# Changing a minibinder for TolA, round by round

The target is protein TolA from Betaproteobacteria.

Target sequence: MLRAKANRAAAARNQGAIDAYQNAIRTKVRGNLLRPPGLTGNPEAIFEVDQLPTGEVLTIRLKRSSGVPALDDAIERAIRRSSPLPLPTQRELFQRTLELKFRPLDE

Starting binder sequence: NSVFVKYRQPVYVAGKVYEISFDSEPVPRAEAEKSFEKMESIFESVIENSENPSDVEIAENTLAFLEYVFEKAKRSGTFKATEIRELR

A model of the two together, with the target as the first chain:
């Protein structure tokens, strides 16, 4: 019973810190994305990003193309401009490799 | 502009490596339930079958975290994509 209560408190802190880390990265990268004109449909791209423990971006890999090369290029530039990426409040949550999915026309 | 960030957590338990992924992308409740039931089954099996107290503790702590995440999602009505895969 006491262990279960402590585990729940730890779970709440960890979940909150993960959320904050994800949101910080999302906000910075989204803020740097300059969407090319004339996009239609619902293009989606997936990128993988390797980083140093400082958040400095090392590599950017296109995992799944949006089908629109200009958009893929714009996303890559947005990720580079976001270097260094925000770091988690707890060092244990740091992710050497991040996967980012982009849907620029999503409401 | 929607941007979603996947967070990956390795879990080393019972001689295996699992990767649990938490995506900020929302999904339907039924998809989240299916994923949670799969993860629950894996770690309940470790708890039931392992003779190693360390493995049981890791599985119990992992399951408690997953239960918290899913309970919170039920209260808020917002479910995020989670997945588990065995790496080894």
């Amino acid at each position: 019973m006491l262990r279960a209560k402590a585990n729940r408190a730890a779970a709440a802190r960890n979940q909150g810190a993960i959320d904050a880390y994800q949101n910080a990265i999302r906000t910075k990268v989204r803020g740097n994305l300059l969407r090319p004109p004339g996009l239609t449909g619902n293009p989606e791209a997936i990128f993988e990003v390797d980083q140093l423990p400082t958040g400095e971006v090392l590599t950017i890999r296109l995992k799944r193309s949006s089908g629109v090369p200009a958009l893929d290029d714009a996303i890559e530039r947005a990720i580079r401009r976001s270097s260094p990426l925000p770091l988690p409040t707890q060092r244990e949550l740091f992710q050497r490799t991040l996967e980012l999915k982009f849907r620029p026309l999503d409401e | 502009n929607s941007v979603f960030v996947k967070y990956r957590q390795p879990v080393y338990v019972a001689g295996k490596v699992y990767e649990i992924s938490f995506d900020s992308e929302p999904v339907p409740r039924a998809e989240a339930e299916k994923s949670f039931e799969k993860m629950e089954s894996i770690f309940e099996s470790v708890i039931e079958n392992s003779e190693n107290p360390s493995d049981v503790e890791i599985a119990e702590n992992t399951l408690a975290f997953l239960e918290y995440v899913f309970e919170k999602a039920k209260r808020s009505g917002t479910f995020k994509a989670t997945e588990i895969r065995e790496l080894r």

Every structure and binding outcome here is a computed prediction, and none has been measured in an experiment.

## Round 1: arginine in place of Lys80

The binder's Lys80, in a loop, forms a salt bridge with TolA's Asp19. What does arginine here do to affinity?

Prediction: Computed affinity holds steady, and the starting design remains the current lead. Arginine keeps the bridge and adds a hydrogen bond to TolA's Gln22, so either positive side chain seems adequate.

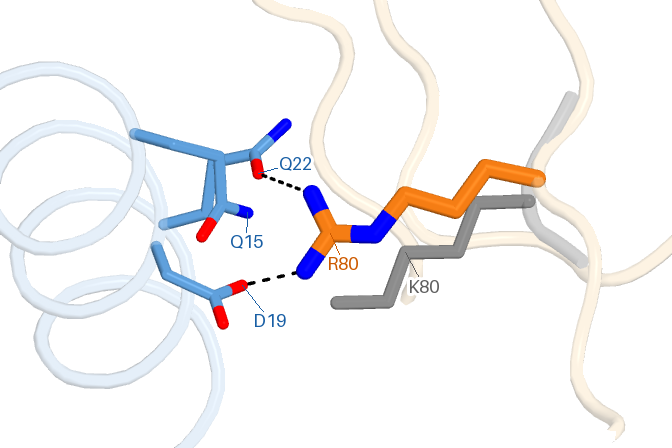
Arginine (orange) in place of Lys80 (gray), with TolA's Gln15, Asp19 and Gln22 (blue). These views use one predicted model apiece and draw its polar contacts as dashes; the text follows the consensus of the predictions, so the two can differ.

## Round 2: arginine in place of Lys6

Lys6, on the binder's first strand, lies against TolA's Glu99, pairing with its backbone and its charge. Would arginine make a better binder?

Prediction: No, an equivalent one is expected, so lysine stays. Arginine reproduces the same contacts, as suits another long, positive side chain.

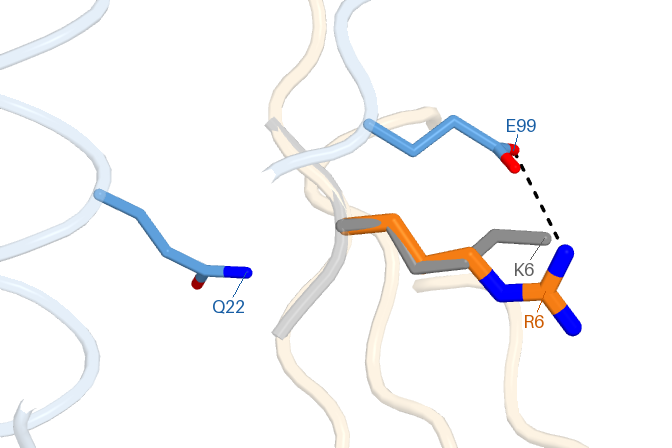
Arginine in place of Lys6, with TolA's Gln22 and Glu99.

## Round 3: histidine, threonine and valine in place of Val5, Phe22 and Phe65

The binder's Val5 nestles among TolA's Gln22, Ile25, Arg26 and Leu100. Its second-strand Phe22 makes a backbone hydrogen bond to that glutamine, while its second-helix Phe65 covers TolA's Ala11, Asn14, Gln15 and Ile18. Do these changes weaken the interaction?

Prediction: Yes, modelled binding is far weaker, and the changes are dropped. The binder cannot be placed reliably. Polar histidine may fit poorly in valine's largely greasy site, though any of the changes could contribute.

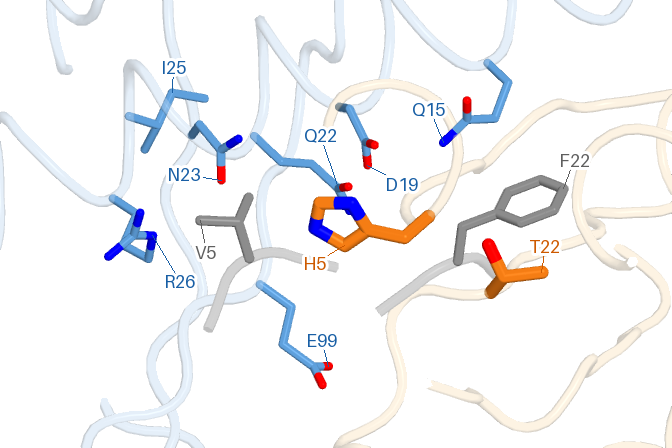
Histidine and threonine in place of Val5 and Phe22, overlaid on the earlier pose near TolA's Gln22, Ile25 and Arg26.

## Round 4: proline, leucine and glutamate in place of Phe4, Phe22 and Ser24

The binder's Phe4 pairs backbones with TolA's Lys101 and rests against that residue and Arg103. TolA's Gln22 bonds to the binder's Phe22 backbone and grazes its loop residue Ser24. Which way does affinity move?

Prediction: Sharply downward in the model, with no dependable bound structure, so the current lead stands. Proline lacks the backbone hydrogen used in strand pairing, making it a plausible but unproven culprit.

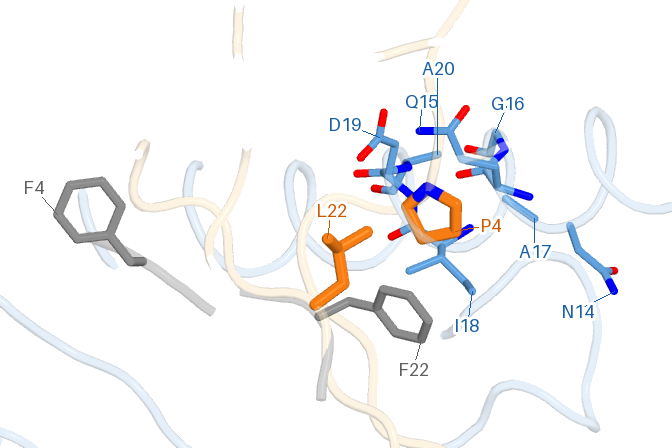
Proline and leucine in place of Phe4 and Phe22, overlaid on the earlier pose with TolA's Asn14 through Ala20.

## Round 5: glutamine in place of Val3

Val3, on the binder's first strand, tucks against TolA's Arg26, Arg30 and Phe102. How does affinity respond to glutamine?

Prediction: Computed affinity falls steeply, and valine stays. The bound arrangement becomes uncertain. The aromatic ring and arginine stems probably need a hydrophobic partner, and valine's branched shape also favors a strand.

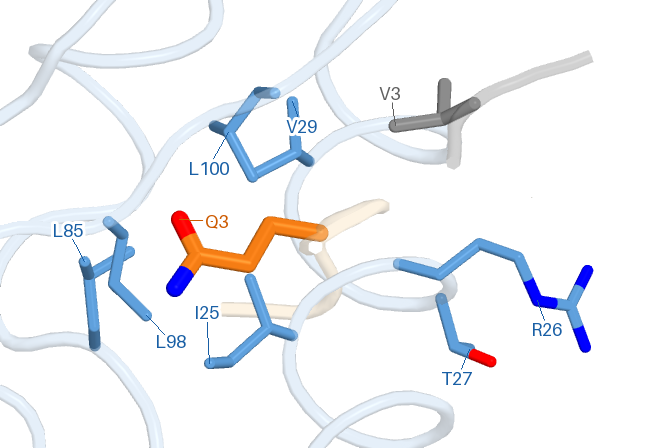
Glutamine in place of Val3, overlaid on the earlier pose near TolA's Ile25, Arg26 and Val29.

## Round 6: threonine, alanine and methionine in place of Ser24, Glu25 and Phe65

In the binder's loop, Ser24 skims TolA's Gln22 and Glu25 forms salt bridges with TolA's Lys101 and Arg103. The binder's Phe65 lies along the target helix from Ala11 to Ile18. Would this combination bind better?

Prediction: Yes, better binding is expected, and this becomes the current lead. Thr24 settles against Gln22, Ala25 gives up the bridges, and Met65 leans only on TolA's Gln15. The binder's Asn1 also gains hydrogen bonds to TolA's Arg26 and Arg30. Threonine's extra methyl or methionine's flexibility may improve the fit, but no single change can take the credit.

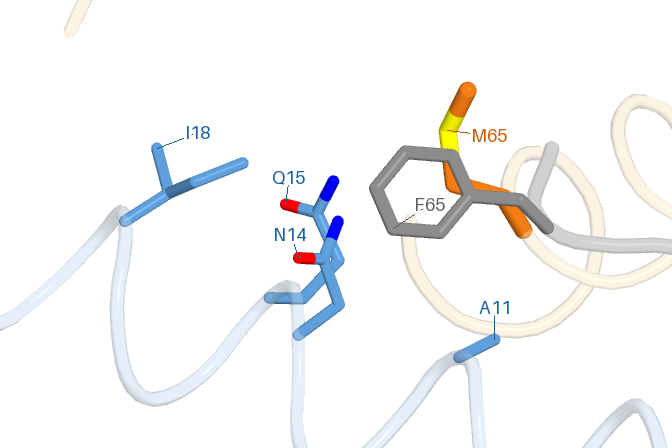
Methionine in place of Phe65, with TolA's Ala11, Asn14, Gln15 and Ile18.

## Round 7: tryptophan, threonine and serine in place of Phe4, Tyr7 and Thr24

The binder's first-strand Tyr7 sits among TolA's Ile18, Tyr21, Gln22, Leu93 and Gln95, hydrogen bonding to the Leu93 backbone. Its Phe4 meets TolA's Lys101 and Arg103, and its Thr24 meets Gln22. Does the interaction suffer?

Prediction: Yes, it is modelled as much weaker, and the changes are discarded. Trp4 preserves the old contacts and Ser24 loosens. Thr7 hydrogen bonds to Gln22 but no longer reaches Ile18 or Leu93. Losing the large ring is a likely cause, although it is not tested alone.

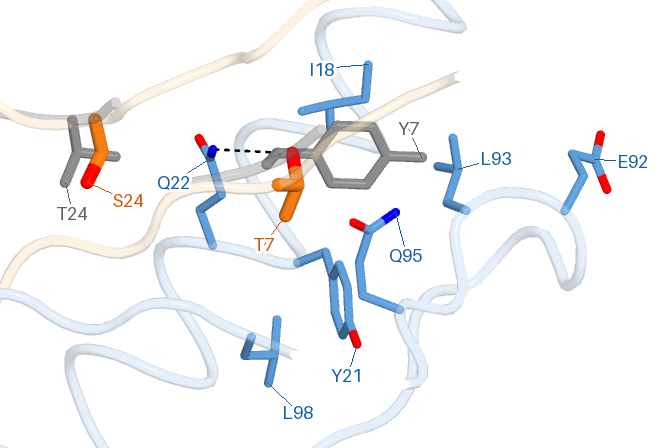
Threonine and serine in place of Tyr7 and Thr24, with TolA's Ile18, Tyr21, Gln22, Leu93 and Gln95.

## Round 8: arginine, threonine and leucine in place of Asn1, Lys6 and Met65

At the binder's tip, Asn1 hydrogen bonds to TolA's Arg26 and Arg30. The binder's Lys6 bridges to TolA's Glu99, and its Met65 touches TolA's Gln15. Where does affinity go?

Prediction: Downward, as computed, so the current lead stays. Arg1 puts positive charge beside Arg30, and Thr6 keeps the backbone pairing but loses the salt bridge. These electrostatic costs may outweigh Leu65's added contact with TolA's Ala11 and Asn14.

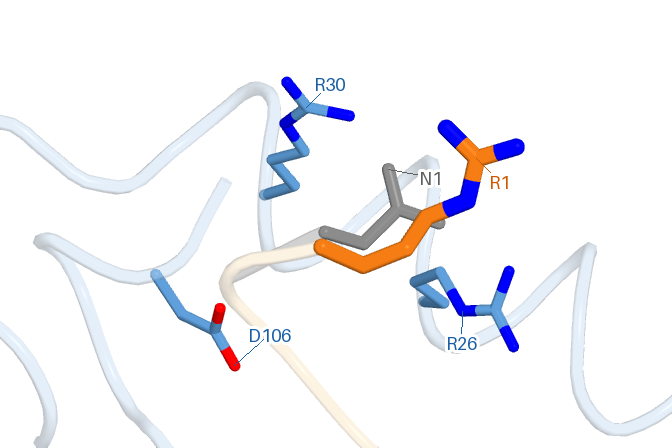
Arginine in place of Asn1, with TolA's Arg26, Arg30 and Asp106.

## Round 9: glutamate in place of Asn1

The binder's Asn1 offers TolA's Arg26 and Arg30 uncharged hydrogen bonds. What happens to affinity with glutamate there?

Prediction: Modelled affinity stays level, and asparagine is retained. Glu1 forms salt bridges with both arginines and a backbone bond with TolA's Glu107. At a mobile chain end, competition from water may cancel the benefit.

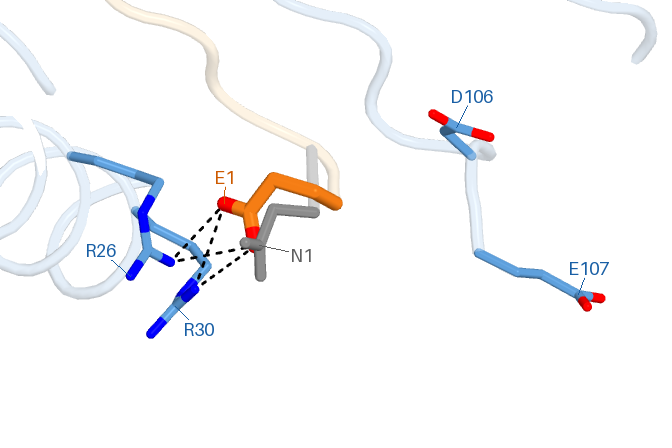
Glutamate in place of Asn1, with TolA's Arg26, Arg30, Asp106 and Glu107.

## Round 10: tyrosine, asparagine and leucine in place of Val5, Ala64 and Met65

The binder's Val5 fits against TolA's Gln22, Ile25, Arg26 and Leu100. On its second helix, Ala64 and Met65 touch TolA's Asn7 and Gln15, respectively. Would ordering this variant give a better binder?

Prediction: No, a worse one is expected, and it is set aside. Tyr5 additionally reaches TolA's Tyr21 and Leu98, and Leu65 reaches TolA's Ala11. However, Asn64 makes only glancing contact, and the binder's Asn1 loses its hydrogen bonds. The bulky ring may shift the strand, though its effect is not isolated.

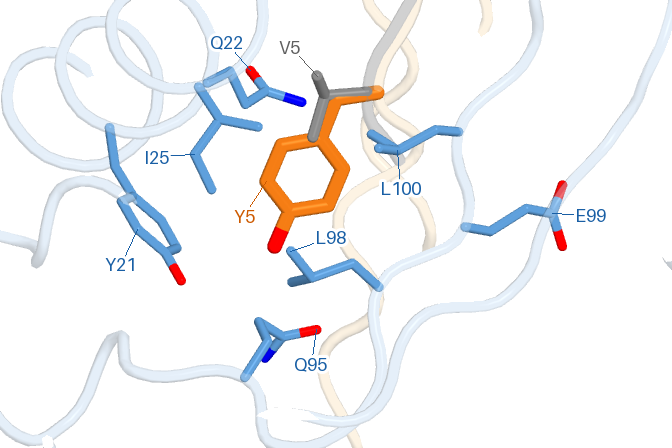
Tyrosine in place of Val5, with TolA's Tyr21, Gln22, Ile25, Leu98 and Leu100.

## Round 11: lysine in place of Asn61

Asn61, on the binder's second helix, hydrogen bonds to TolA's Asn7. Does lysine weaken the interaction?

Prediction: No, the modelled interaction tightens, and this becomes the current lead. Lys61 hardly reaches Asn7, so the contacts do not explain the gain. Lysine's greater tendency to form helices is one possibility.

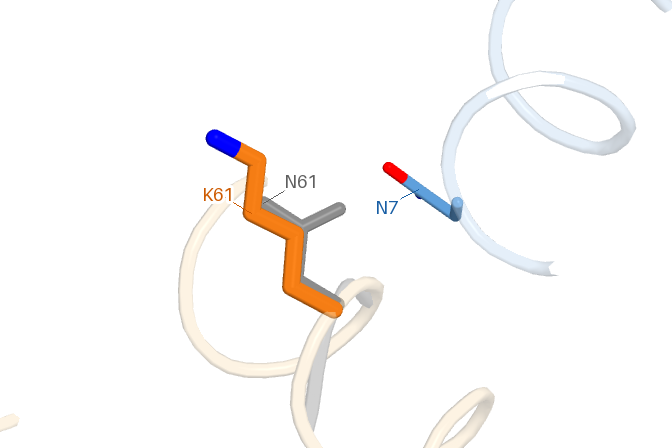
Lysine in place of Asn61, with TolA's Asn7.

## Round 12: leucines in place of Phe4 and Phe22, alanine in place of Glu71

The binder's Phe4 spans TolA's Lys101 and Arg103, its Phe22 backbone bonds to TolA's Gln22, and its helical Glu71 has no lasting target contact. In which direction does affinity shift?

Prediction: Far downward in the model, so nothing is kept. Leu4 holds the backbone pairing but loses Arg103, Leu22 loses its bond, and Ala71 stays off the interface. The flat ring at position 4 may matter for supporting the arginine, though the changes could act together.

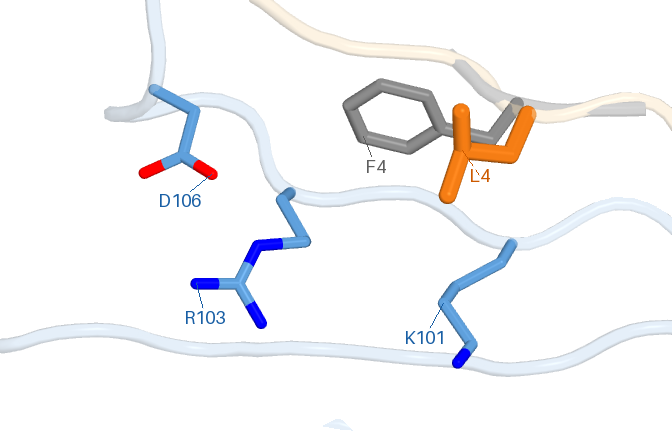
Leucine in place of Phe4, with TolA's Lys101, Arg103 and Asp106.

## Round 13: proline in place of Lys72

In the current lead, second-helix Lys72 forms a salt bridge with TolA's Asp19. How does proline affect affinity?

Prediction: Computed affinity falls, and lysine stays. Pro72 has no stable target contact, and the binder's Lys80 takes over the bridge. Proline probably also distorts the helix.

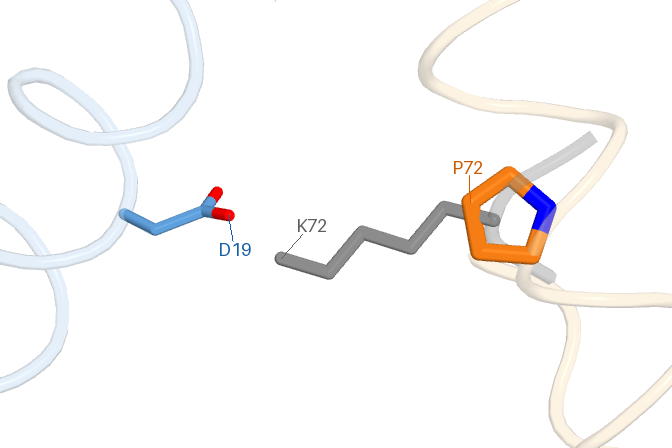
Proline in place of Lys72, with TolA's Asp19.

## Round 14: leucine in place of Phe22

The binder's Phe22 engages TolA's Gln22 through its backbone. Would leucine alone improve the binder?

Prediction: No, equivalent binding is expected, and the current lead stands. The bond survives, as it needs no ring. This suggests that the losses in rounds 4 and 12 depend on the accompanying changes.

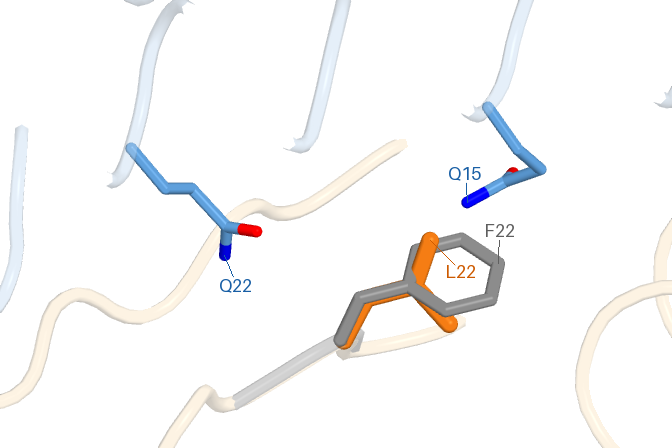
Leucine in place of Phe22, with TolA's Gln15 and Gln22.

## Round 15: isoleucine in place of Val3

The binder's Val3 contacts TolA's Arg26, Arg30 and Phe102. Does isoleucine loosen the interaction?

Prediction: No, modelled binding is essentially unaffected, and valine stays. Ile3 keeps those neighbors and adds TolA's Val29. Unlike glutamine, it preserves the branched, hydrophobic character this site appears to need.

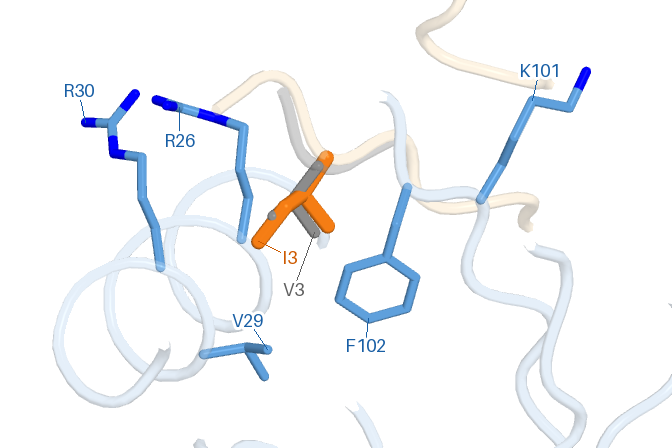
Isoleucine in place of Val3, with TolA's Arg26, Val29, Arg30 and Phe102.

## Round 16: isoleucine, glutamate and alanine in place of Val3, Ala25 and Ser41

The binder's Val3 occupies that same site, its Ala25 only brushes TolA's Lys101 and Arg103, and its first-helix Ser41 has no regular target contact. Which way does affinity go?

Prediction: Nowhere; computed affinity stays put, as does the current lead. Ile3 again reaches Val29, Glu25 restores its salt bridges, and Ala41 remains uninvolved. Repulsion from TolA's nearby Glu44 may offset the bridges.

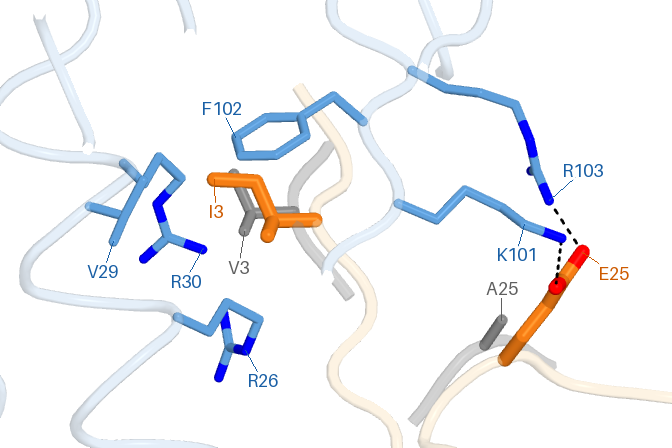
Isoleucine and glutamate in place of Val3 and Ala25, with TolA's Val29, Lys101, Phe102 and Arg103.

## Round 17: lysine in place of Glu51

Glu51 sits in a binder loop without persistent target contact. What does reversing its charge do to affinity?

Prediction: Modelled affinity holds steady, and the change is not kept. Lys51 is likewise away from TolA, which probably explains the indifference.

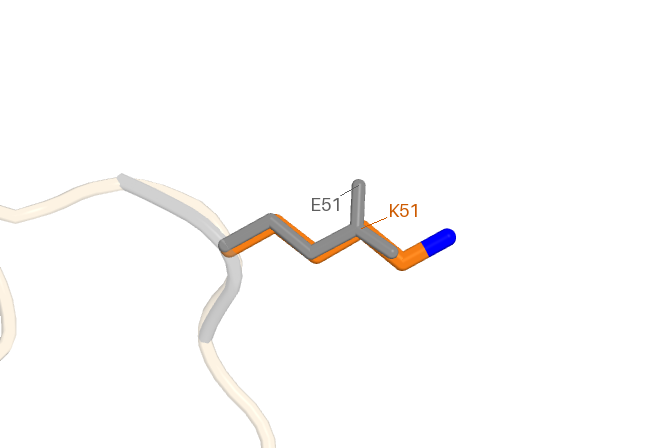
Lysine in place of Glu51, with no TolA residue close enough to show.

## The resulting design

The best design comes from round 11 and is predicted to bind far better than the start. It carries threonine in place of Ser24, alanine in place of Glu25, lysine in place of Asn61 and methionine in place of Phe65.

Final binder sequence: NSVFVKYRQPVYVAGKVYEISFDTAPVPRAEAEKSFEKMESIFESVIENSENPSDVEIAEKTLAMLEYVFEKAKRSGTFKATEIRELR

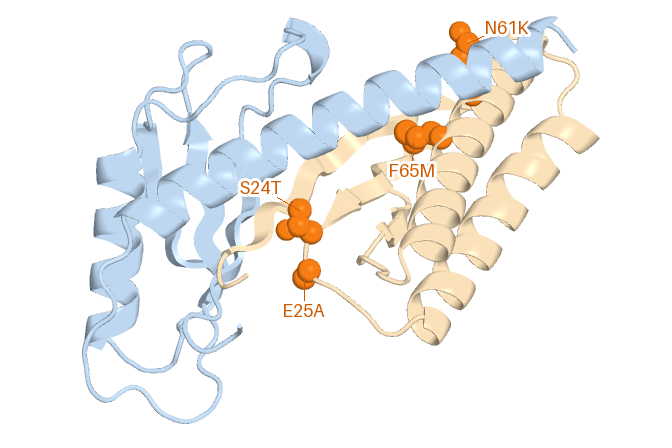
The final complex, with TolA pale blue, the binder pale orange and side chains that differ from the start as orange spheres.

## What TolA wants from a binder

The predictions favor a first strand that pairs with TolA's backbone from Glu99 to Arg103. On that binder strand, they favor valine or isoleucine at position 3 and lysine or arginine at 6. Combined changes also point, less firmly, to an aromatic ring at 4, a compact hydrophobic residue at 5 and tyrosine at 7.

The binder's second helix lies along TolA's helix from Asn7 to Asp19, and does best in the predictions with lysine at 61 and 72. Met65 is favored as a package with Thr24 and Ala25 in the loop.

The predictions argue against proline in the contacting helix or strand, a polar residue at position 3, and possibly positive charge beside TolA's Arg30. Extra salt bridges and broader contact do not by themselves ensure higher predicted affinity.